# Nanobody mutations at the surface of a HicA family toxin

A tyrosine on a helix is the most distinctive residue of this site on the type II toxin-antitoxin HicA family toxin from Dyadobacter frigoris. The site also includes nonpolar side chains and loops rich in asparagine. The binder is a nanobody (VHH). All structures and binding effects described here are computational estimates that experiments have yet to confirm.

Target sequence: MMIPKNLTGQDLIKRLAQFGYVAVRQNGSHIRIRTNRNGAHSETIPNHKPLREGTVNKILKSIADHLEISKLYLEKLLFNN

Starting nanobody: QVQLVESGGGLVQAGGSLRLSCAASGASFEIIAMTWFRQAPGKEREFVAAVLWAGGDTTYLPSVKGRFTISRDNAKNTVYLQMSSLKPEDTAVYYCGGLLLSLSNGNRIKAYWGQGTQVTVSS

The predicted pose of the binder on its target:
Amino acid sequence: MMIPKNLTGQDLIKRLAQFGYVAVRQNGSHIRIRTNRNGAHSETIPNHKPLREGTVNKILKSIADHLEISKLYLEKLLFNN
Amino acid sequence: QVQLVESGGGLVQAGGSLRLSCAASGASFEIIAMTWFRQAPGKEREFVAAVLWAGGDTTYLPSVKGRFTISRDNAKNTVYLQMSSLKPEDTAVYYCGGLLLSLSNGNRIKAYWGQGTQVTVSS
């Protein structure tokens, strides 16, 4: 398991910025991020709480699919300590 | 069109050091991340280290943390792996991988791989 415990939405967004994702809107407890790399793609990230592992996994699968890389490789780039 | 070329492998005594290099070349691209993997005979390919290019953040395989250092030279589009305190178990072919954005191909991200360089650590 490579995903850090207590990972927050802000932490995840900061790490995803290097893949071209930027925050485009915040609505209370959620932040919408968007990239134009490999075409347009958006995700909504819960803010202000540690993310559940299941939520992180779903977000990372969606992003990895968009970037056309494996979820495991994306995890290695983002989290592997 | 885009190529990754590794160099710097060789034979070294246990406890020694070796520096690997991997240069990215080709038409208009932007590097997103560079990664080192290794594969020993009879084993699956193993992640070793990665660097995210813009911010410089690094990640490491736990068994090499503290012994290996990944670094980059942005001007040369080159990633390095400084390996210290080498052990026979580090013997492997080391592969460079790159996640690159093609500026000439509709901002497409693709993964590229080098041919590998042999590192042999003798006891």

Numbering is sequential along each chain and follows no antibody scheme. In the starting model, the target's tyrosine, Tyr73, meets the binder's Thr35 and Phe37. The binder's CDR2 lies against target Gln18, Phe19, Lys76 and Asn80, and its CDR3 reaches the target loop bearing Arg37 and Asn38. Each candidate carries mutations in the binder and is compared with the baseline, the best design up to that point.

## L52R and G98H

Binder Leu52, in CDR2, rests against target Gln18 and Phe19, while Gly98, in CDR3, has no stable contact. Replacing both is predicted to destabilize the complex, and the baseline stays. The candidate has no reliable binding pose. A charge beside the phenylalanine or added bulk at the glycine could be responsible, but the two cannot be separated here.

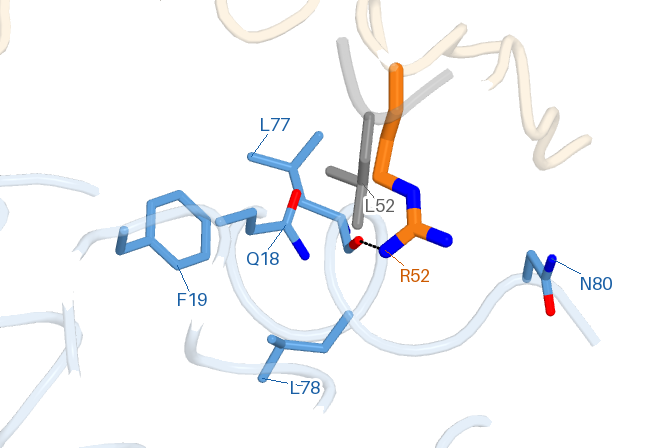
L52R near target Gln18, Phe19, Leu77, Leu78 and Asn80, with the old side chain in gray, the new one in orange and target residues in blue. These views use one predicted model apiece and draw its polar contacts as dashes; only those that persist from model to model count as bonds in the text.

## T59L

Thr59, in CDR2, hydrogen-bonds to the backbone of target Lys76 and lies against Asn80. With leucine here, the candidate comes out far behind in the prediction and cannot be placed with confidence. Leucine is larger and lacks a hydroxyl, so it probably suits this polar spot poorly.

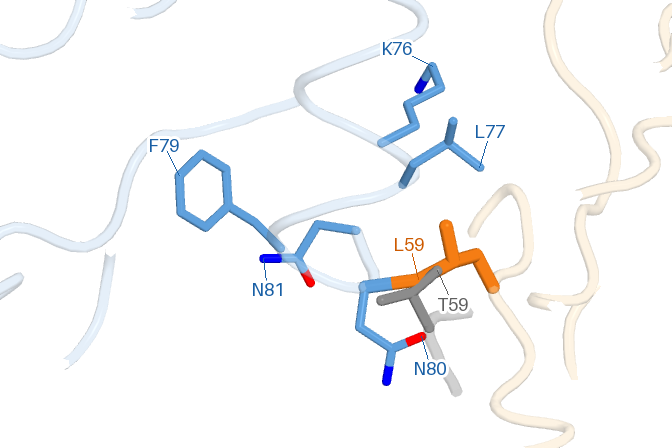
T59L with target Lys76, Leu77, Phe79, Asn80 and Asn81.

## L99Y and I109L

Both mutations fall in CDR3. Leu99 contacts target Phe19 and Ile69, and Ile109 rests on target Asn38 while hydrogen-bonding to it through its own backbone. Predicted affinity is much lower for the pair, and no dependable pose emerges. Tyrosine may crowd the nonpolar patch, or leucine's different branching may fit the loop badly.

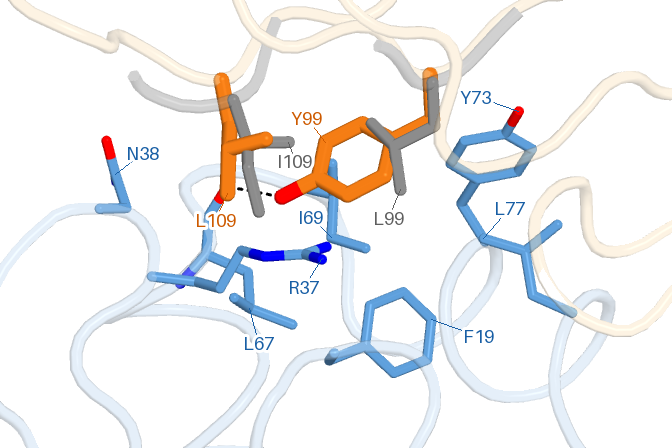
L99Y and I109L among target Phe19, Arg37, Asn38, Leu67, Ile69, Tyr73 and Leu77.

## L52E

Glutamate alone replaces the CDR2 leucine that touches target Gln18 and Phe19. The mutation is predicted to be strongly deleterious, leaving the binding geometry uncertain. A likely reason is the cost of stripping water from a carboxylate next to an aromatic ring, with no opposite charge to compensate.

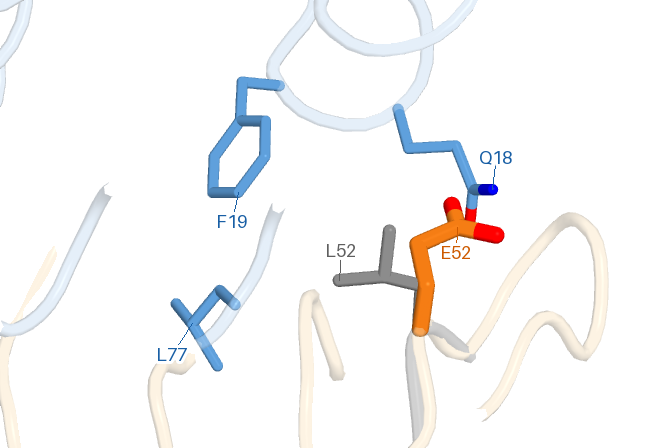
L52E, overlaid on the earlier design's pose, with target Gln18, Phe19 and Leu77.

## S28G and L52M

Ser28, in CDR1, has no persistent target contact, and Leu52 still lies against target Gln18 and Phe19. This candidate comes out ahead in the prediction and becomes the baseline, carrying both mutations forward.

Gly28 makes no steady contact either, while Met52 touches target Gln18 and Leu77. Nearby, binder Asp57 gains contact with target Asn80, and the backbones of binder Thr58 and Tyr60 form hydrogen bonds to target Asn81. Binder Gly55 loses its backbone bond to Gln18, and Thr59 no longer rests on Asn80. A flexible, uncharged methionine may let CDR2 settle differently, although neither mutation is tested alone.

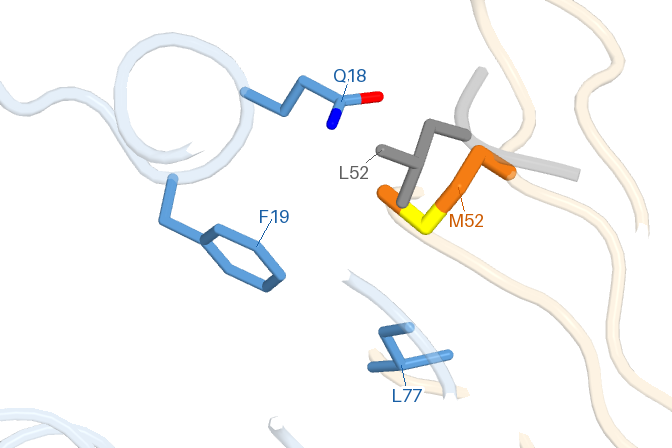
L52M beside target Gln18, Phe19 and Leu77.

## K110R

Lys110, in CDR3, makes no consistent contact with the target. Arginine at this position is computed to be unfavorable and is not retained. It forms a salt bridge with target Glu68, but the backbone bond between binder Thr58 and target Asn81 disappears. An exposed ion pair may be worth too little to offset that loss.

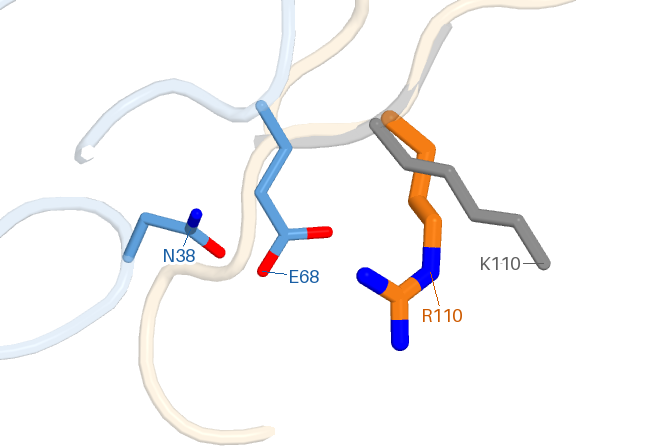
K110R with target Asn38 and Glu68.

## N107H

Asn107, in CDR3, shares a backbone-to-backbone hydrogen bond with target Asn38. Histidine is predicted to be neutral, so the baseline keeps asparagine. The bond persists, as is reasonable for one that needs no side-chain atoms. Neighboring binder Arg108 gains a hydrogen bond and packing with Asn38, without evident benefit.

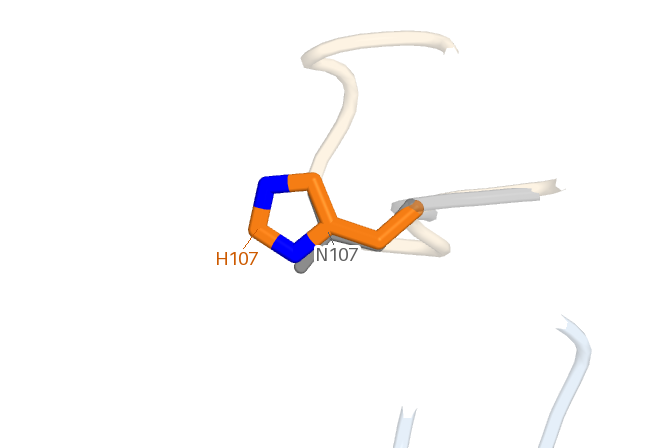
N107H, with no target residue near enough to be drawn.

## G55T

In the current baseline, Gly55 of CDR2 has no stable target contact. Introducing threonine is predicted to stabilize the complex, and the mutation joins the baseline. Thr55 hydrogen-bonds to target Gln18, and binder Thr59 gains a hydrogen bond to target Asn80. A small polar side chain plausibly suits the glutamine amide, and replacing glycine may also stiffen the loop.

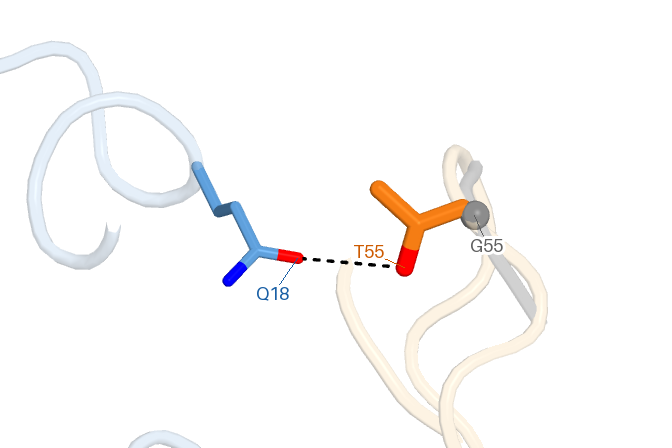
G55T next to target Gln18.

## I109Y

Binder Ile109 now rests against target Arg37, with its backbone bonded to Asn38. Tyrosine is computed to be highly unfavorable, and the candidate has no trustworthy pose. The ring may be too large to fit where CDR3 meets this target loop.

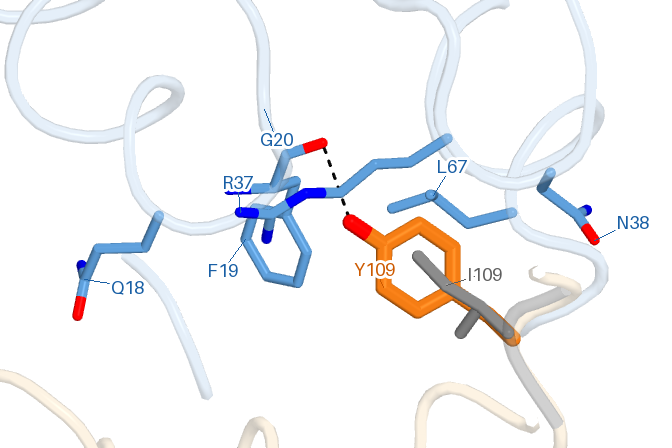
I109Y with target Gln18, Phe19, Gly20, Arg37, Asn38 and Leu67.

## T58Y and I109N

Thr58, in CDR2, pairs its backbone with that of target Asn81, and Ile109 contacts target Arg37 and Asn38. Changing both puts the candidate far behind in the prediction, with its placement unresolved. Either added bulk at 58 or lost nonpolar surface at 109 could contribute.

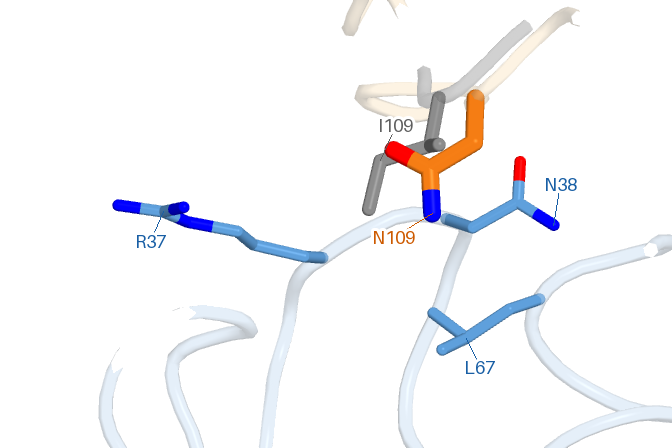
I109N near target Arg37, Asn38 and Leu67.

## T35E

Thr35, in CDR1, both hydrogen-bonds to target Tyr73 and packs against it. With glutamate, predicted affinity is much lower and no convincing pose is found. Glutamate can accept a hydrogen bond from tyrosine, but its length and charge probably fit poorly in such close quarters.

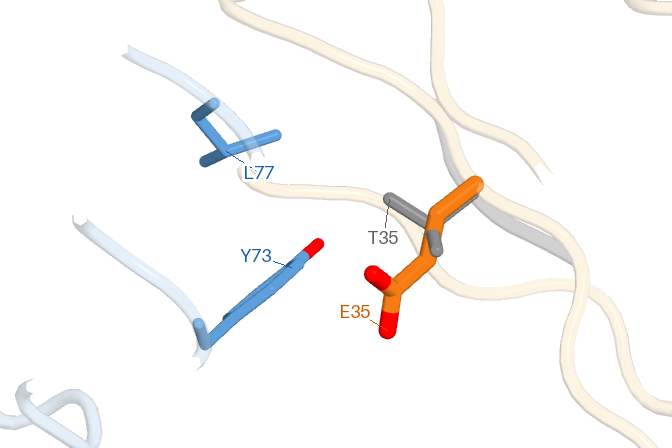
T35E, superimposed on the earlier design's pose, with target Tyr73 and Leu77.

## T58Y

Tyrosine now replaces Thr58, the backbone partner of target Asn81, with no other mutation. It is predicted to be deleterious and is set aside. Tyr58 only grazes target Asn80 and Asn81. Binder Thr59 loses its hydrogen bond to Asn80, and binder Lys65 loses its packing with Asn81, suggesting that the ring dislodges the end of the target chain. The milder outcome than with I109N present implies that the asparagine adds a penalty in that pair.

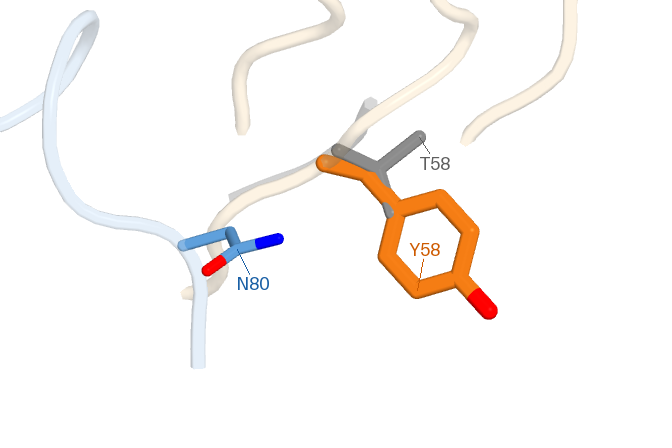
T58Y beside target Asn80.

## T35Y

This candidate puts tyrosine in place of Thr35, the CDR1 partner of target Tyr73. The mutation is predicted to destabilize the complex severely, and the binder has no well-defined position. Tyrosine keeps a hydroxyl and carries no charge, so the result, taken with T35E, points to limited room beside Tyr73.

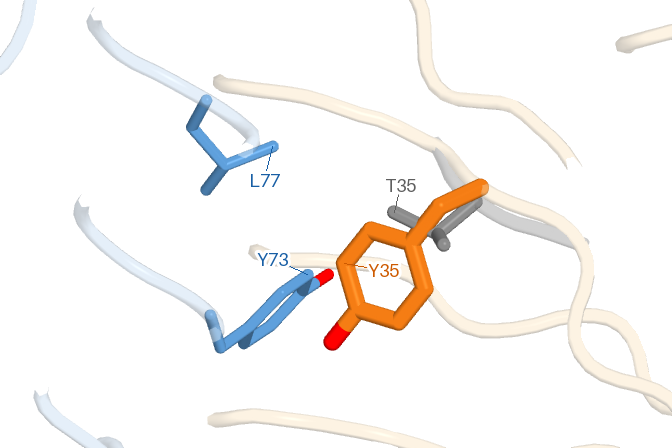
T35Y, placed on the earlier design's pose, with target Tyr73 and Leu77.

## R108K

Arg108, in CDR3, forms a salt bridge with target Glu68 and both hydrogen-bonds to and lies against Asn38. Lysine leaves predicted affinity essentially unchanged, and the baseline retains arginine. Lys108 merely brushes Asn38 and has no salt bridge, which suggests that the arginine's contacts contribute little.

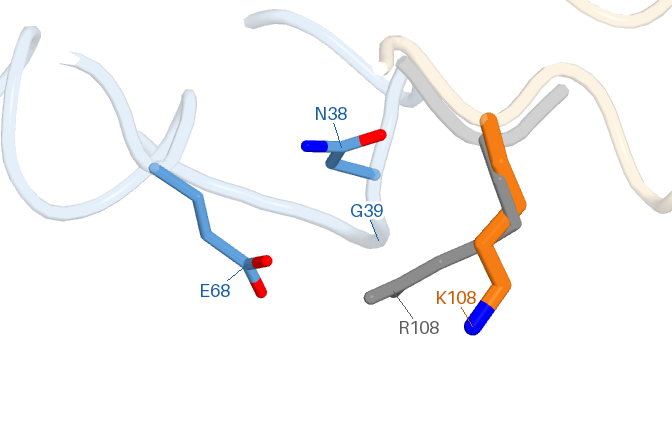
R108K with target Asn38, Gly39 and Glu68.

## N107L

Leucine replaces Asn107, whose contact is the backbone hydrogen bond to target Asn38. The mutation is predicted to be beneficial and is carried into the baseline. Leu107 keeps that bond and adds no new contact, so the contacts do not explain the gain.

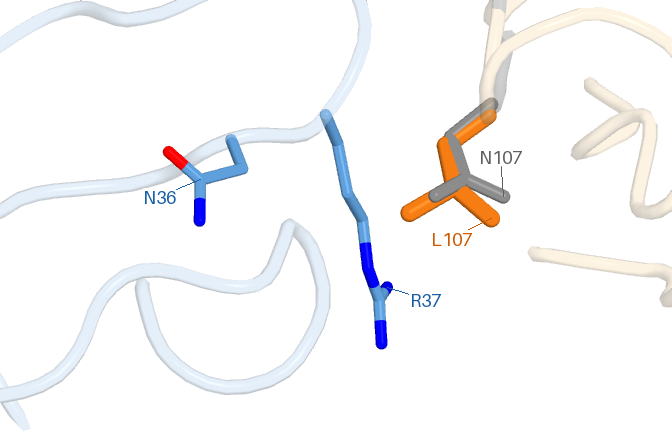
N107L near target Asn36 and Arg37.

## A33N

Ala33, in CDR1, sits against target Leu77. Asparagine is computed to be strongly unfavorable, with no credible pose. A methyl group suits close contact with leucine, whereas a larger amide probably crowds the helix and finds no hydrogen-bond partner.

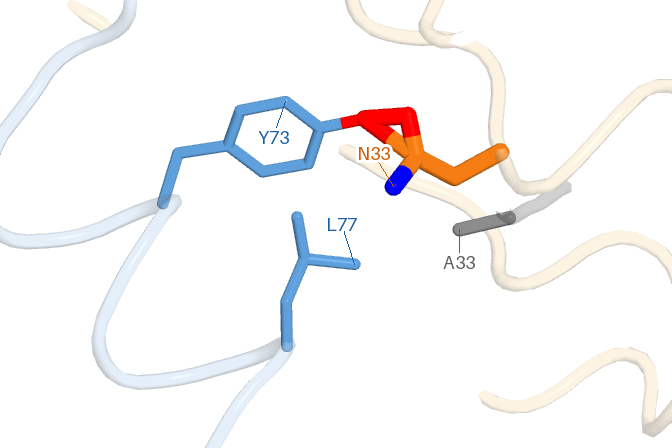
A33N with target Tyr73 and Leu77.

## L107T

Threonine replaces the baseline's Leu107, which bonds to target Asn38 through the backbone. The candidate comes out behind in the prediction, so leucine stays. Thr107 keeps the bond and touches target Arg37, but binder Ile109 no longer packs against Asn38. Unlike asparagine, histidine and leucine, threonine branches next to the backbone, which may shift the loop.

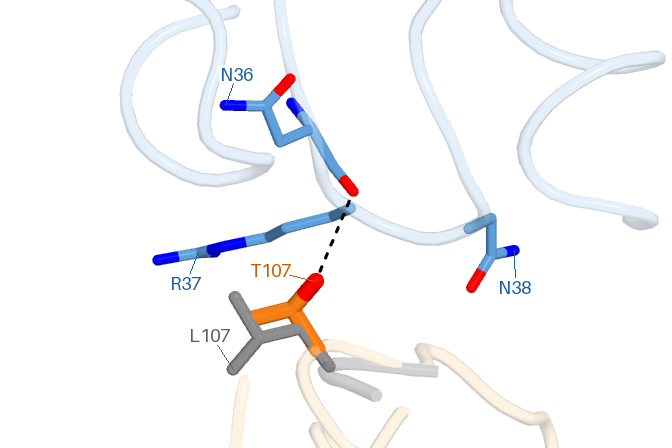
L107T with target Asn36, Arg37 and Asn38.

## I109T

Binder Ile109 lies against target Arg37 and Asn38, with a backbone bond to the latter. Predicted affinity is lower with threonine, and the baseline stands. Thr109 preserves the Asn38 contacts and hydrogen-bonds to the backbone of target Leu67, but loses Arg37. Its similar branching may preserve the pose, while the new bond apparently fails to replace isoleucine's nonpolar surface.

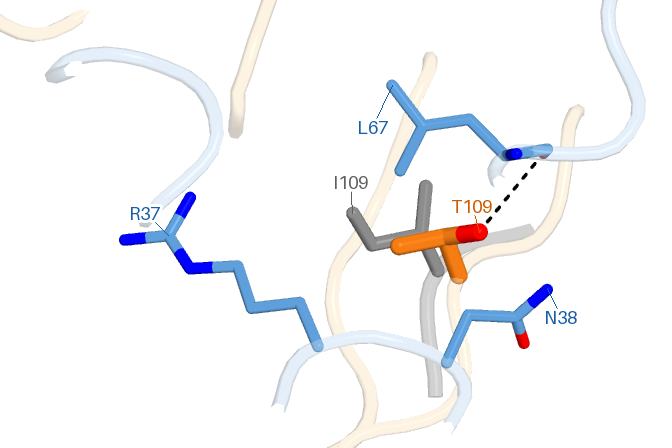
I109T with target Arg37, Asn38 and Leu67.

## The resulting design

The best design carries S28G, L52M, G55T and N107L. It comes out far ahead of the starting nanobody in the prediction, with a confidently modelled interface.

Final sequence: QVQLVESGGGLVQAGGSLRLSCAASGAGFEIIAMTWFRQAPGKEREFVAAVMWATGDTTYLPSVKGRFTISRDNAKNTVYLQMSSLKPEDTAVYYCGGLLLSLSNGLRIKAYWGQGTQVTVSS

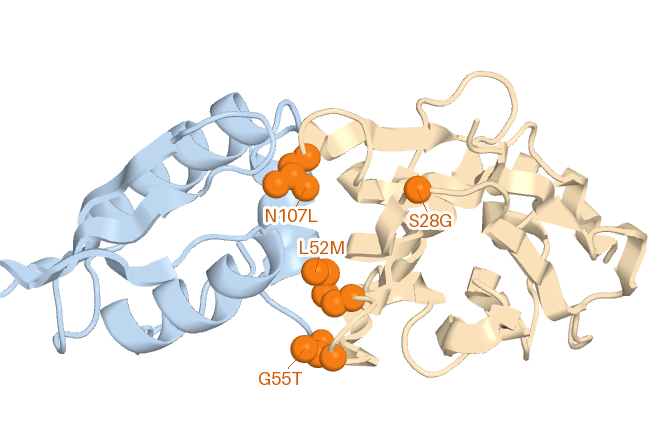
The whole final complex, with the target in pale blue, the binder in pale orange and side chains that differ from the start as orange spheres.

## What this target wants from a binder

Against target Tyr73 and Leu77, the predictions favor small side chains: alanine at binder position 33 and threonine at 35, beside the unmutated Phe37. Larger replacements at 33 and 35 are heavily penalized. Position 52 is best kept nonpolar and free of charge, with methionine favored in combination with Gly28. Threonine is preferred to glycine at 55, although its bond to target Gln18 is absent from the final model.

Along target Lys76, Asn80 and Asn81, the predictions favor threonine at binder positions 58 and 59. These form a hydrogen-bonded edge together with binder Tyr60 and Lys65, and tyrosine at 58 or leucine at 59 is best avoided.

In CDR3, binder Leu99 and Leu101 cover target Ile69 and Arg37, and the backbone at 107 and 109 holds Asn38. The predictions favor leucine at 107 and isoleucine at 109, where both a bulky ring and a smaller polar side chain fare worse. Salt bridges to target Glu68 bring no predicted advantage, so close fit and intact hydrogen bonds take priority over added charge pairs.